Biochemist: The target is a cellulose binding domain-containing protein from Actinomycetes, or possibly one domain of it: MTGACSATIETTNSWPGGFQSNVTVRAGGSAVNGWTVKWTWPSGQTISSLWNGTQSVSGSSVTVRNADYNGSIAAGGSTMFGFTANGIAATPTATCTTP

The starting minibinder is: NFTKREMDQAMMLASLFVARSGSKKMQRMFRRAARAKQKDPLSPRAHRLMRRMMREMMREMLAQ

The two are predicted to dock like this:
């Protein structure tokens, strides 16, 4: 686990040219107060819509910061954000950091 | 009308329903609502599509 949190991307639905994913953000042994999740797309995917977070994109690199209502995660707890994307479904390894 | 938080929470709920048990109709409505929200979440169109999506989800849940 990198720092105090981790994040896992899971594809929950796919269709021609697009897919839907959920991302679970988990606190470790200490509570989290603010989180940032990052990953890099392997094959040119792009996010088309995202909820429960704020995205920032540079090339294939995606950064998602907590919304104003889901940045606090109790120790051992979790929260989620989700998105739809264009391209072939992928579940890249994401990193999670705290301030 | 929905706040931004309420729209995000509705999208999350609908995304989980679509993944588990949503009909083809519900999947189509979900994707239309997601696109409208991304384009302009405060627009009348985004609100209309969100309401329709939530109503259809409720109908399908009650029919189970």
């Amino acid at each position: 686990m990198t720092g105090a949190c981790s994040a896992t991307i899971e594809t929950t639905n796919s269709w021609p040219g697009g897919f839907q994913s959920n991302v679970t953000v988990r606190a470790g042994g200490s509570a989290v107060n603010g989180w940032t999740v990052k990953w890099t797309w392997p094959s040119g995917q792009t996010i088309s819509s995202l909820w429960n977070g704020t995205q920032s994109v540079s090339g294939s690199s995606v950064t998602v910061r907590n919304a104003d209502y889901n940045g606090s995660i109790a120790a051992g707890g979790s929260t989620m954000f989700g998105f739809t994307a264009n391209g072939i479904a992928a579940t890249p390894t994401a990193t999670c950091t705290t301030p | 009308n929905f706040t931004k938080r309420e729209m995000d929470q509705a999208m999350m709920l609908a995304s989980l329903f679509v993944a588990r048990s949503g009909s083809k109709k519900m999947q189509r409505m979900f994707r239309r609502a997601a696109r409208a929200k991304q384009k302009d979440p405060l627009s009348p169109r985004a609100h209309r599509l969100m309401r329709r999506m939530m109503r259809e989800m409720m109908r399908e849940m009650l029919a189970q």

Structural biologist: All structures and binding effects here are computed estimates that would need confirming by experiment.

Biochemist: Binder Ser15, in the first helix, lies against the target's Trp51 and makes a backbone hydrogen bond with its Gln20. Is Ser15Thr predicted to be the better binder?

Structural biologist: No, it is predicted to be far worse, and no reliable bound arrangement emerges. Threonine adds only a methyl group, but it branches close to the backbone, so I suspect space is tight. The starting sequence remains our working design.

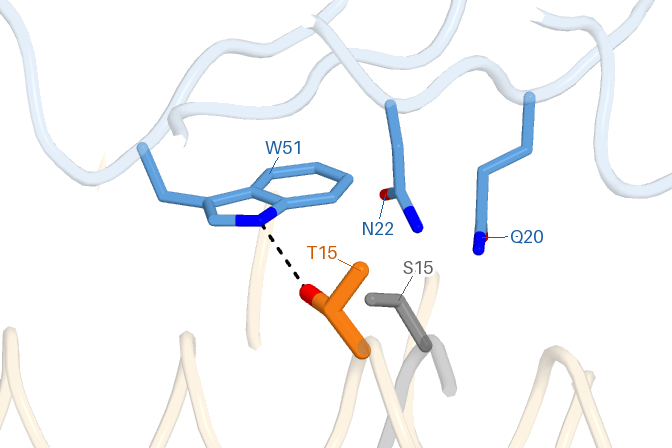
Ser15Thr beside target Gln20, Asn22 and Trp51, with the old side chain gray, the new one orange and target residues blue. Here and below, any dashes link polar atoms that lie close in one sampled model; only those that persist from model to model count as bonds in the text.

Biochemist: Binder Ala33, in the second helix, has no consistent contact with the target. Where does Ala33Val land relative to the working design?

Structural biologist: On par, by prediction, so alanine stays. Valine doesn't engage the target either. Elsewhere, binder Ser15 gains a hydrogen bond to target Asn22, and binder Gln38 trades the backbone of target Leu50 for that of Ser48, with no apparent net benefit.

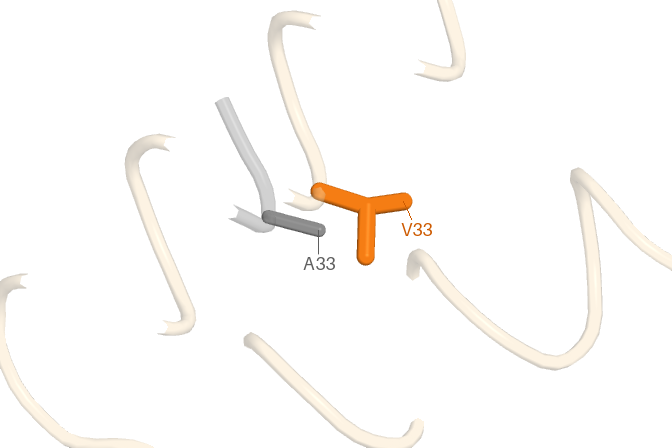
Ala33Val, with no target residue close enough to draw.

Biochemist: Val18, in the binder's first helix, grazes the target's Asn13 and Gln20. Tell me whether Val18Ala affects binding.

Structural biologist: It doesn't appear to in the predictions. Alanine loses those faint contacts, suggesting that they contribute little. Valine stays.

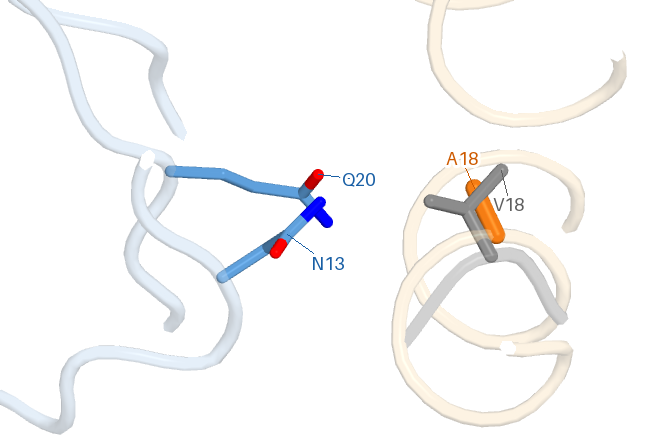
Val18Ala near target Asn13 and Gln20.

Biochemist: Arg5, early in that helix, rests against the target's Tyr69. What happens with Arg5Lys?

Structural biologist: Predicted binding stays level. Lysine also lies against Tyr69, so arginine's guanidinium group seems dispensable, though there is no gain to carry forward.

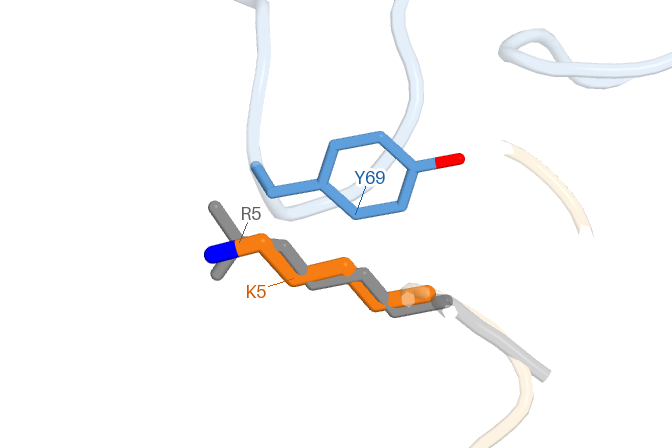
Arg5Lys beside target Tyr69.

Biochemist: True or false: Arg5Phe, which offers that same tyrosine a neutral ring, would outperform the working design.

Structural biologist: False, the two are predicted to tie. Phenylalanine keeps the Tyr69 contact, which probably depends more on a hydrocarbon surface than on charge. We keep arginine.

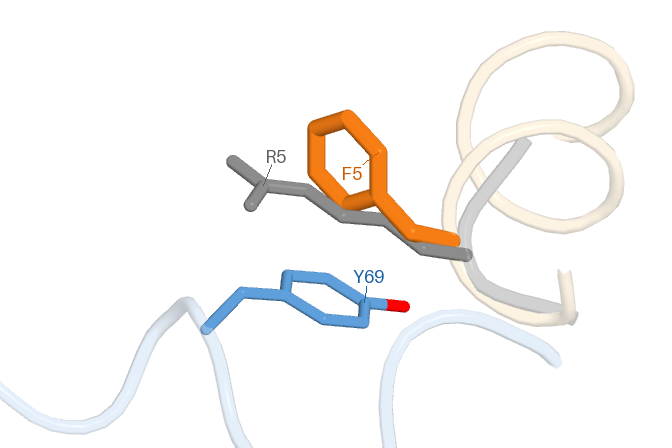
Arg5Phe beside target Tyr69.

Biochemist: Gln27, in the binder's second helix, just brushes the target's Asn13. Is Gln27Met predicted to bind better?

Structural biologist: No, it is predicted to be comparable and isn't kept. Methionine reaches target Trp15 and binder Phe30 picks up target Thr84, while binder Ser15 loses touch with target Trp51. The gains and the loss may cancel.

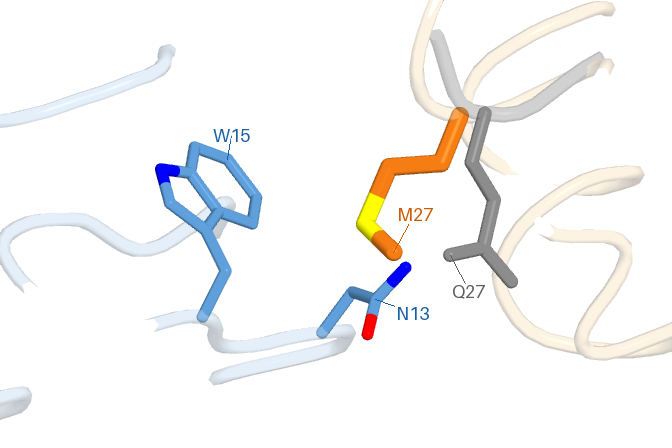
Gln27Met near target Asn13 and Trp15.

Biochemist: Binder Met12, in the first helix, nestles against the target's Asn22, Trp51, Met80 and Phe81. Where does Met12Gln land?

Structural biologist: Above the working design in the predictions, so Gln12 is carried forward. It still lies against Trp51 and now hydrogen-bonds to both Trp51 and Asn22. Glutamine has a reach similar to methionine's, and its amide likely satisfies polar groups that methionine could only cover.

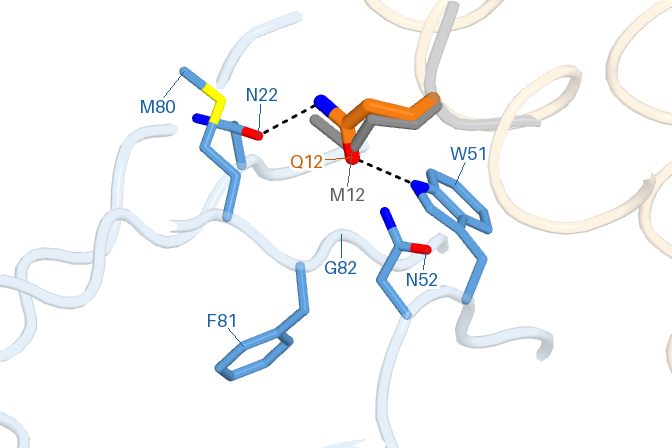
Met12Gln among target Asn22, Trp51, Met80 and Phe81.

Biochemist: With Gln12 in place, binder Ser15 still meets the target's Gln20 and Trp51. Tell me whether Ser15Thr affects binding in this setting.

Structural biologist: It seems to: predicted binding weakens sharply, so serine stays. Threonine touches target Thr12 in place of serine's partners. Binder Gln12 gains contact with target Met80, and binder Val18 and Gln27 with target Asn13. The branch may push the helix out of its preferred fit.

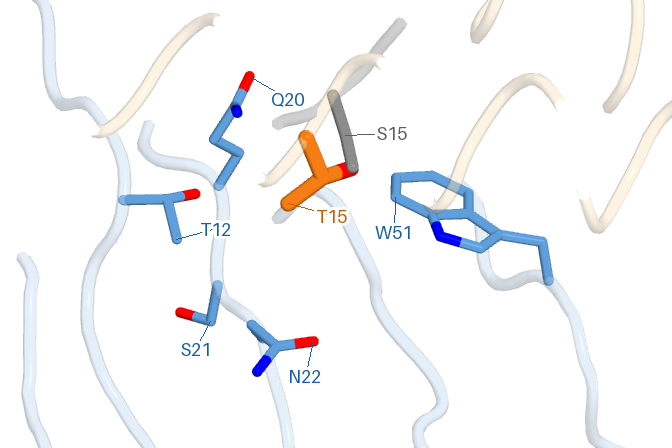
Ser15Thr among target Thr12, Gln20, Asn22 and Trp51.

Biochemist: What happens with Ser15Arg, at that same spot by the target's Gln20 and Trp51?

Structural biologist: Binding is predicted to deteriorate greatly, and the design is dropped. The complex has no trustworthy arrangement from which to read contacts, but a long, charged side chain plausibly has nowhere to go here.

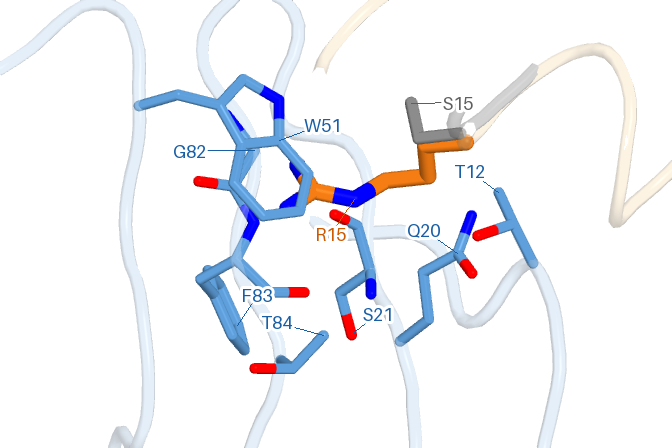
Ser15Arg laid onto the working design's pose, near target Thr12, Gln20, Trp51 and Thr84.

Biochemist: Binder Gln27 still only skims the target's Asn13. True or false: Gln27Leu would outperform the working design.

Structural biologist: True, it is predicted to, and Leu27 joins Gln12. Leucine settles against target Trp15, and binder Phe30 gains target Thr84. Methionine made those contacts too without a benefit, so leucine's more compact, less flexible shape may matter. The comparison is imperfect, since the methionine design lacked Gln12.

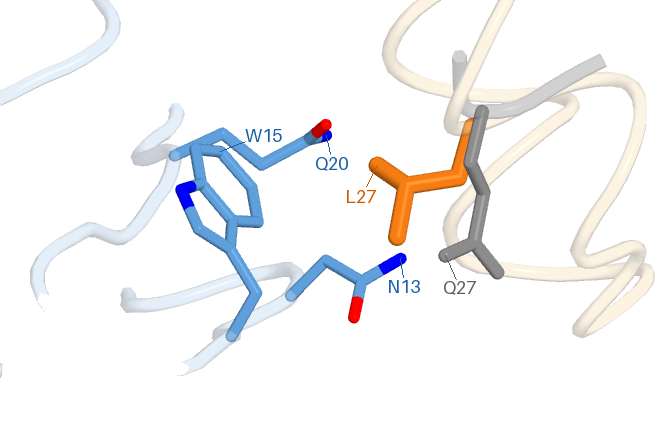
Gln27Leu near target Asn13, Trp15 and Gln20.

Biochemist: Glu56, in the binder's third helix, makes no lasting contact with the target. Is Glu56Gln predicted to bind better?

Structural biologist: No, the prediction is about the same. Glutamine makes no contact either, so this charge seems to matter little to the interface. Glutamate stays.

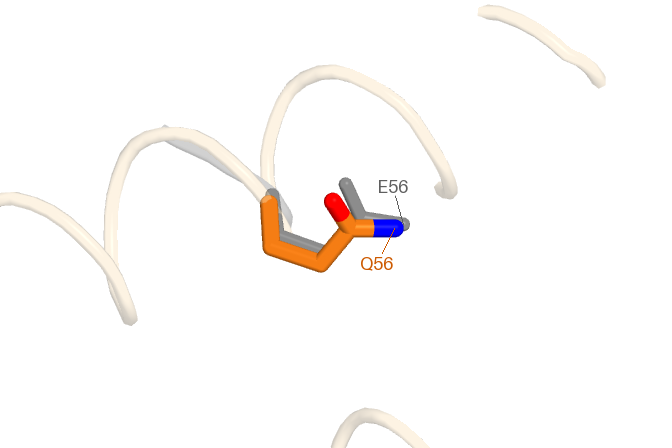
Glu56Gln, with no target residue within drawing range.

Biochemist: Binder Ser15 retains its backbone hydrogen bond with target Gln20 and its contact with Trp51. Where does Ser15Asp land?

Structural biologist: Below the working design, by prediction, so it isn't adopted. Aspartate hydrogen-bonds to target Thr12 and Gln20 and presses against both, as well as Trp51, while binder Phe30 loses target Thr84. The new bonds may not repay the cost of crowding a larger, charged group into the site. Every replacement so far is bigger than serine, which points to limited room.

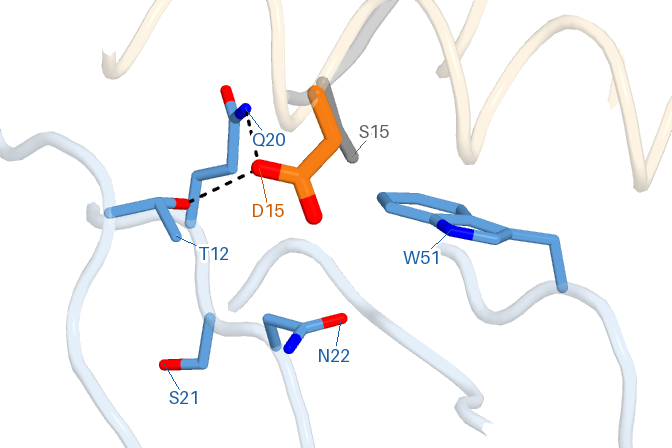
Ser15Asp among target Thr12, Gln20, Asn22 and Trp51.

Biochemist: Binder Arg5 still leans on the target's Tyr69. Tell me whether Arg5Leu affects binding.

Structural biologist: It doesn't appear to in the predictions, and arginine remains. Leucine touches Tyr69 as lysine and phenylalanine did. Charged, aromatic and aliphatic side chains all seem able to supply this contact.

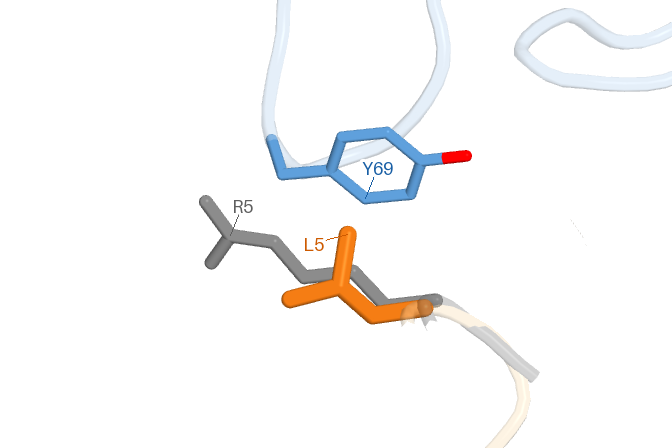
Arg5Leu beside target Tyr69.

Biochemist: Binder Val18 has only that glancing contact with the target's Asn13 and Gln20. What happens with Val18Met?

Structural biologist: Predicted binding improves, and Met18 enters the working design. Methionine itself only grazes the same residues. Binder Ser15 exchanges its backbone bond with target Gln20 for a hydrogen bond to Asn22, and binder Phe30 loses target Thr84. The contacts don't clearly explain the gain. Methionine suits a helix better than valine does, but so does alanine, which made no difference earlier.

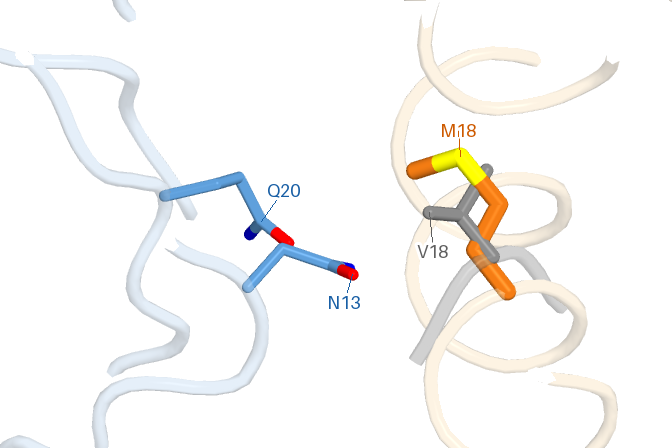
Val18Met near target Asn13 and Gln20.

Biochemist: Binder Leu27 now sits against the target's Asn13 and Trp15. True or false: Leu27Phe would outperform the working design.

Structural biologist: False, it is predicted to underperform by a wide margin, so leucine stays. Phenylalanine touches the same residues, and the contacts alone don't account for the drop. Its broad, rigid ring may fit poorly beside Trp15, where aliphatic side chains are accommodated.

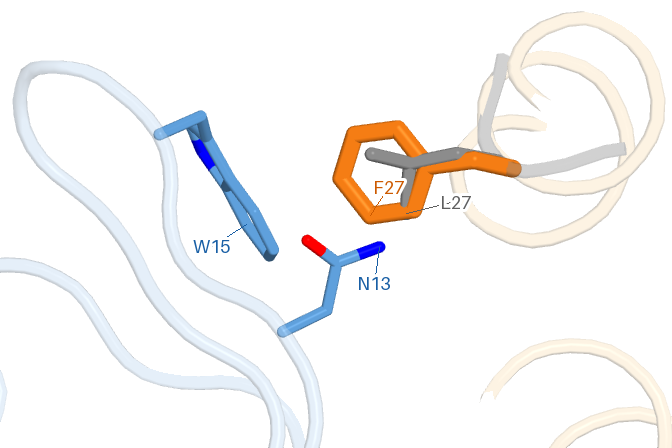
Leu27Phe beside target Asn13 and Trp15.

Biochemist: Asp8, in the binder's first helix, touches the target's Trp51 and Asn52 and hydrogen-bonds to Tyr69 and the Asn52 backbone. Is Asp8Glu predicted to bind better?

Structural biologist: No, it is predicted to be worse, and we keep aspartate. Glutamate preserves the Trp51 contact and the backbone bond, but loses the Tyr69 bond and the close fit against Asn52. Binder Gln38 gains a hydrogen bond to target Ser49. With the charge unchanged, the extra methylene probably carries the carboxylate too far to serve both of the target's loop residues.

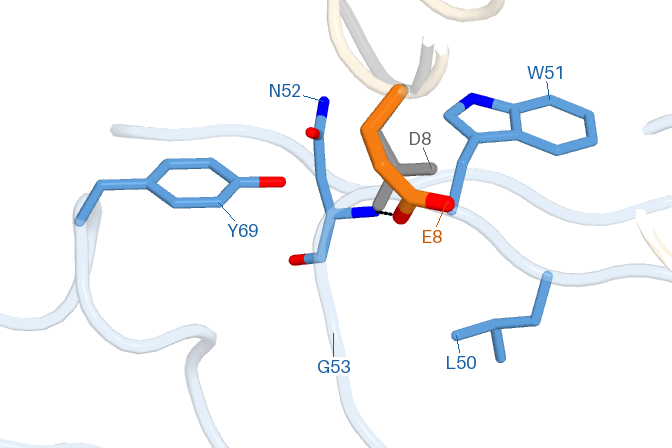
Asp8Glu near target Trp51, Asn52 and Tyr69.

Biochemist: Ala34, in the binder's second helix, makes a backbone hydrogen bond with the target's Ser49. Where does Ala34Trp land?

Structural biologist: Far below the working design in the predictions, with no dependable bound structure, so it is set aside. That bond implies the helix runs close to the target's strand, probably too close to admit tryptophan.

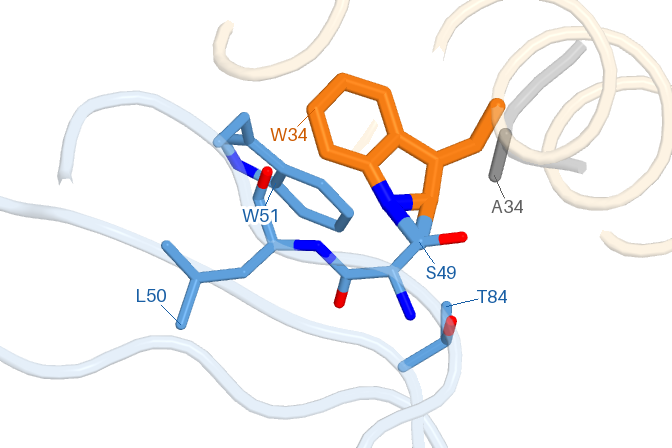
Ala34Trp near target Ser49, Leu50, Trp51 and Thr84.

Biochemist: Binder Met18 lightly touches the target's Asn13 and Gln20. Tell me whether Met18Phe affects binding.

Structural biologist: It seems to: predicted binding weakens, so methionine stays. Phenylalanine grazes only Asn13. Binder Ser15 switches from target Asn22 back to Gln20, binder Leu16 meets Asn22, and binder Gln12 loses target Met80. The stiff ring may shift how the first helix sits.

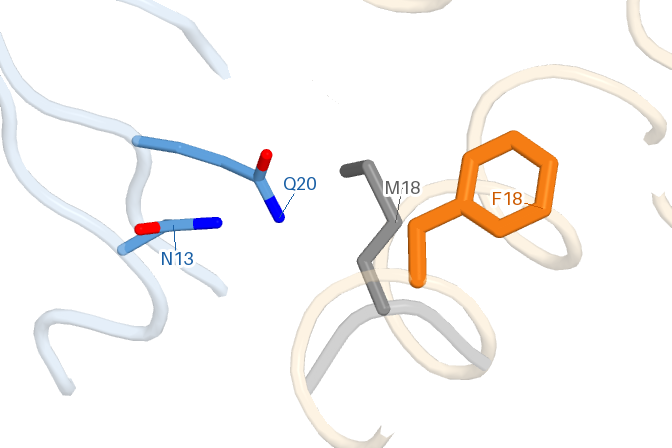
Met18Phe near target Asn13 and Gln20.

Biochemist: Binder Ala34 still has its backbone bond with the target's Ser49. What happens with Ala34Gln?

Structural biologist: Binding is predicted to deteriorate, and alanine stays. Glutamine lies against target Ser49 and Thr84 and hydrogen-bonds to Thr84, but the backbone bond with Ser49 disappears. Binder Lys37 also loses its bond to the target's Leu50 backbone, while binder Gln38 gains one to the Ser48 backbone. As with tryptophan, extra bulk likely disturbs the helix's close approach.

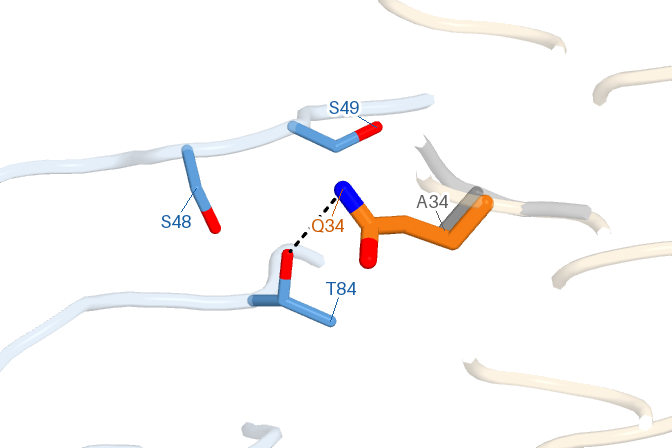
Ala34Gln near target Ser48, Ser49 and Thr84.

Biochemist: Which design comes out best overall?

Structural biologist: The one carrying Met12Gln, Gln27Leu and Val18Met, which is predicted to bind far better than the start, with a confidently modelled interface: NFTKREMDQAMQLASLFMARSGSKKMLRMFRRAARAKQKDPLSPRAHRLMRRMMREMMREMLAQ

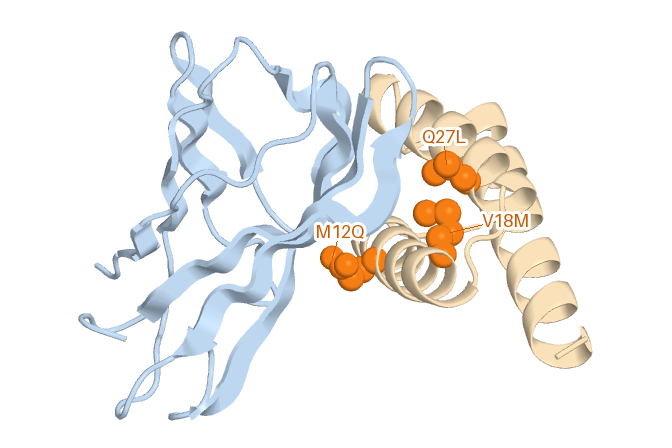
The whole final complex, with the target pale blue, the binder pale orange and the side chains that differ from the start as orange spheres.

Biochemist: What does this target want from a binder?

Structural biologist: The predictions favor two helices gathered around the target's Trp51, which binder Asp8, Met11, Gln12, Phe30 and Lys37 all touch. On the first helix, they favor a short acid at position 8 to bridge target Asn52 and Tyr69, an amide at 12 to hydrogen-bond with target Asn22 and Trp51, and a small serine at 15. Flexible methionine does best at 18, for unclear reasons.

On the second helix, they favor leucine at 27 against target Trp15, and alanine at 34, which likely lets binder Lys37 and Gln38 reach the target's Leu50 backbone. Binder Met11, Ala19, Phe30, Arg31, Lys37 and Gln38 all make contacts but are never varied, so their preferences are unknown. Position 5 accepts varied side chains, and the changes at 33 and 56 make little difference.

The predictions disfavor extra bulk at 15 and 34, a longer acid at 8, and phenylalanine at 18 or 27. At the tight positions, even new hydrogen bonds don't appear to make up for a side chain that is too large.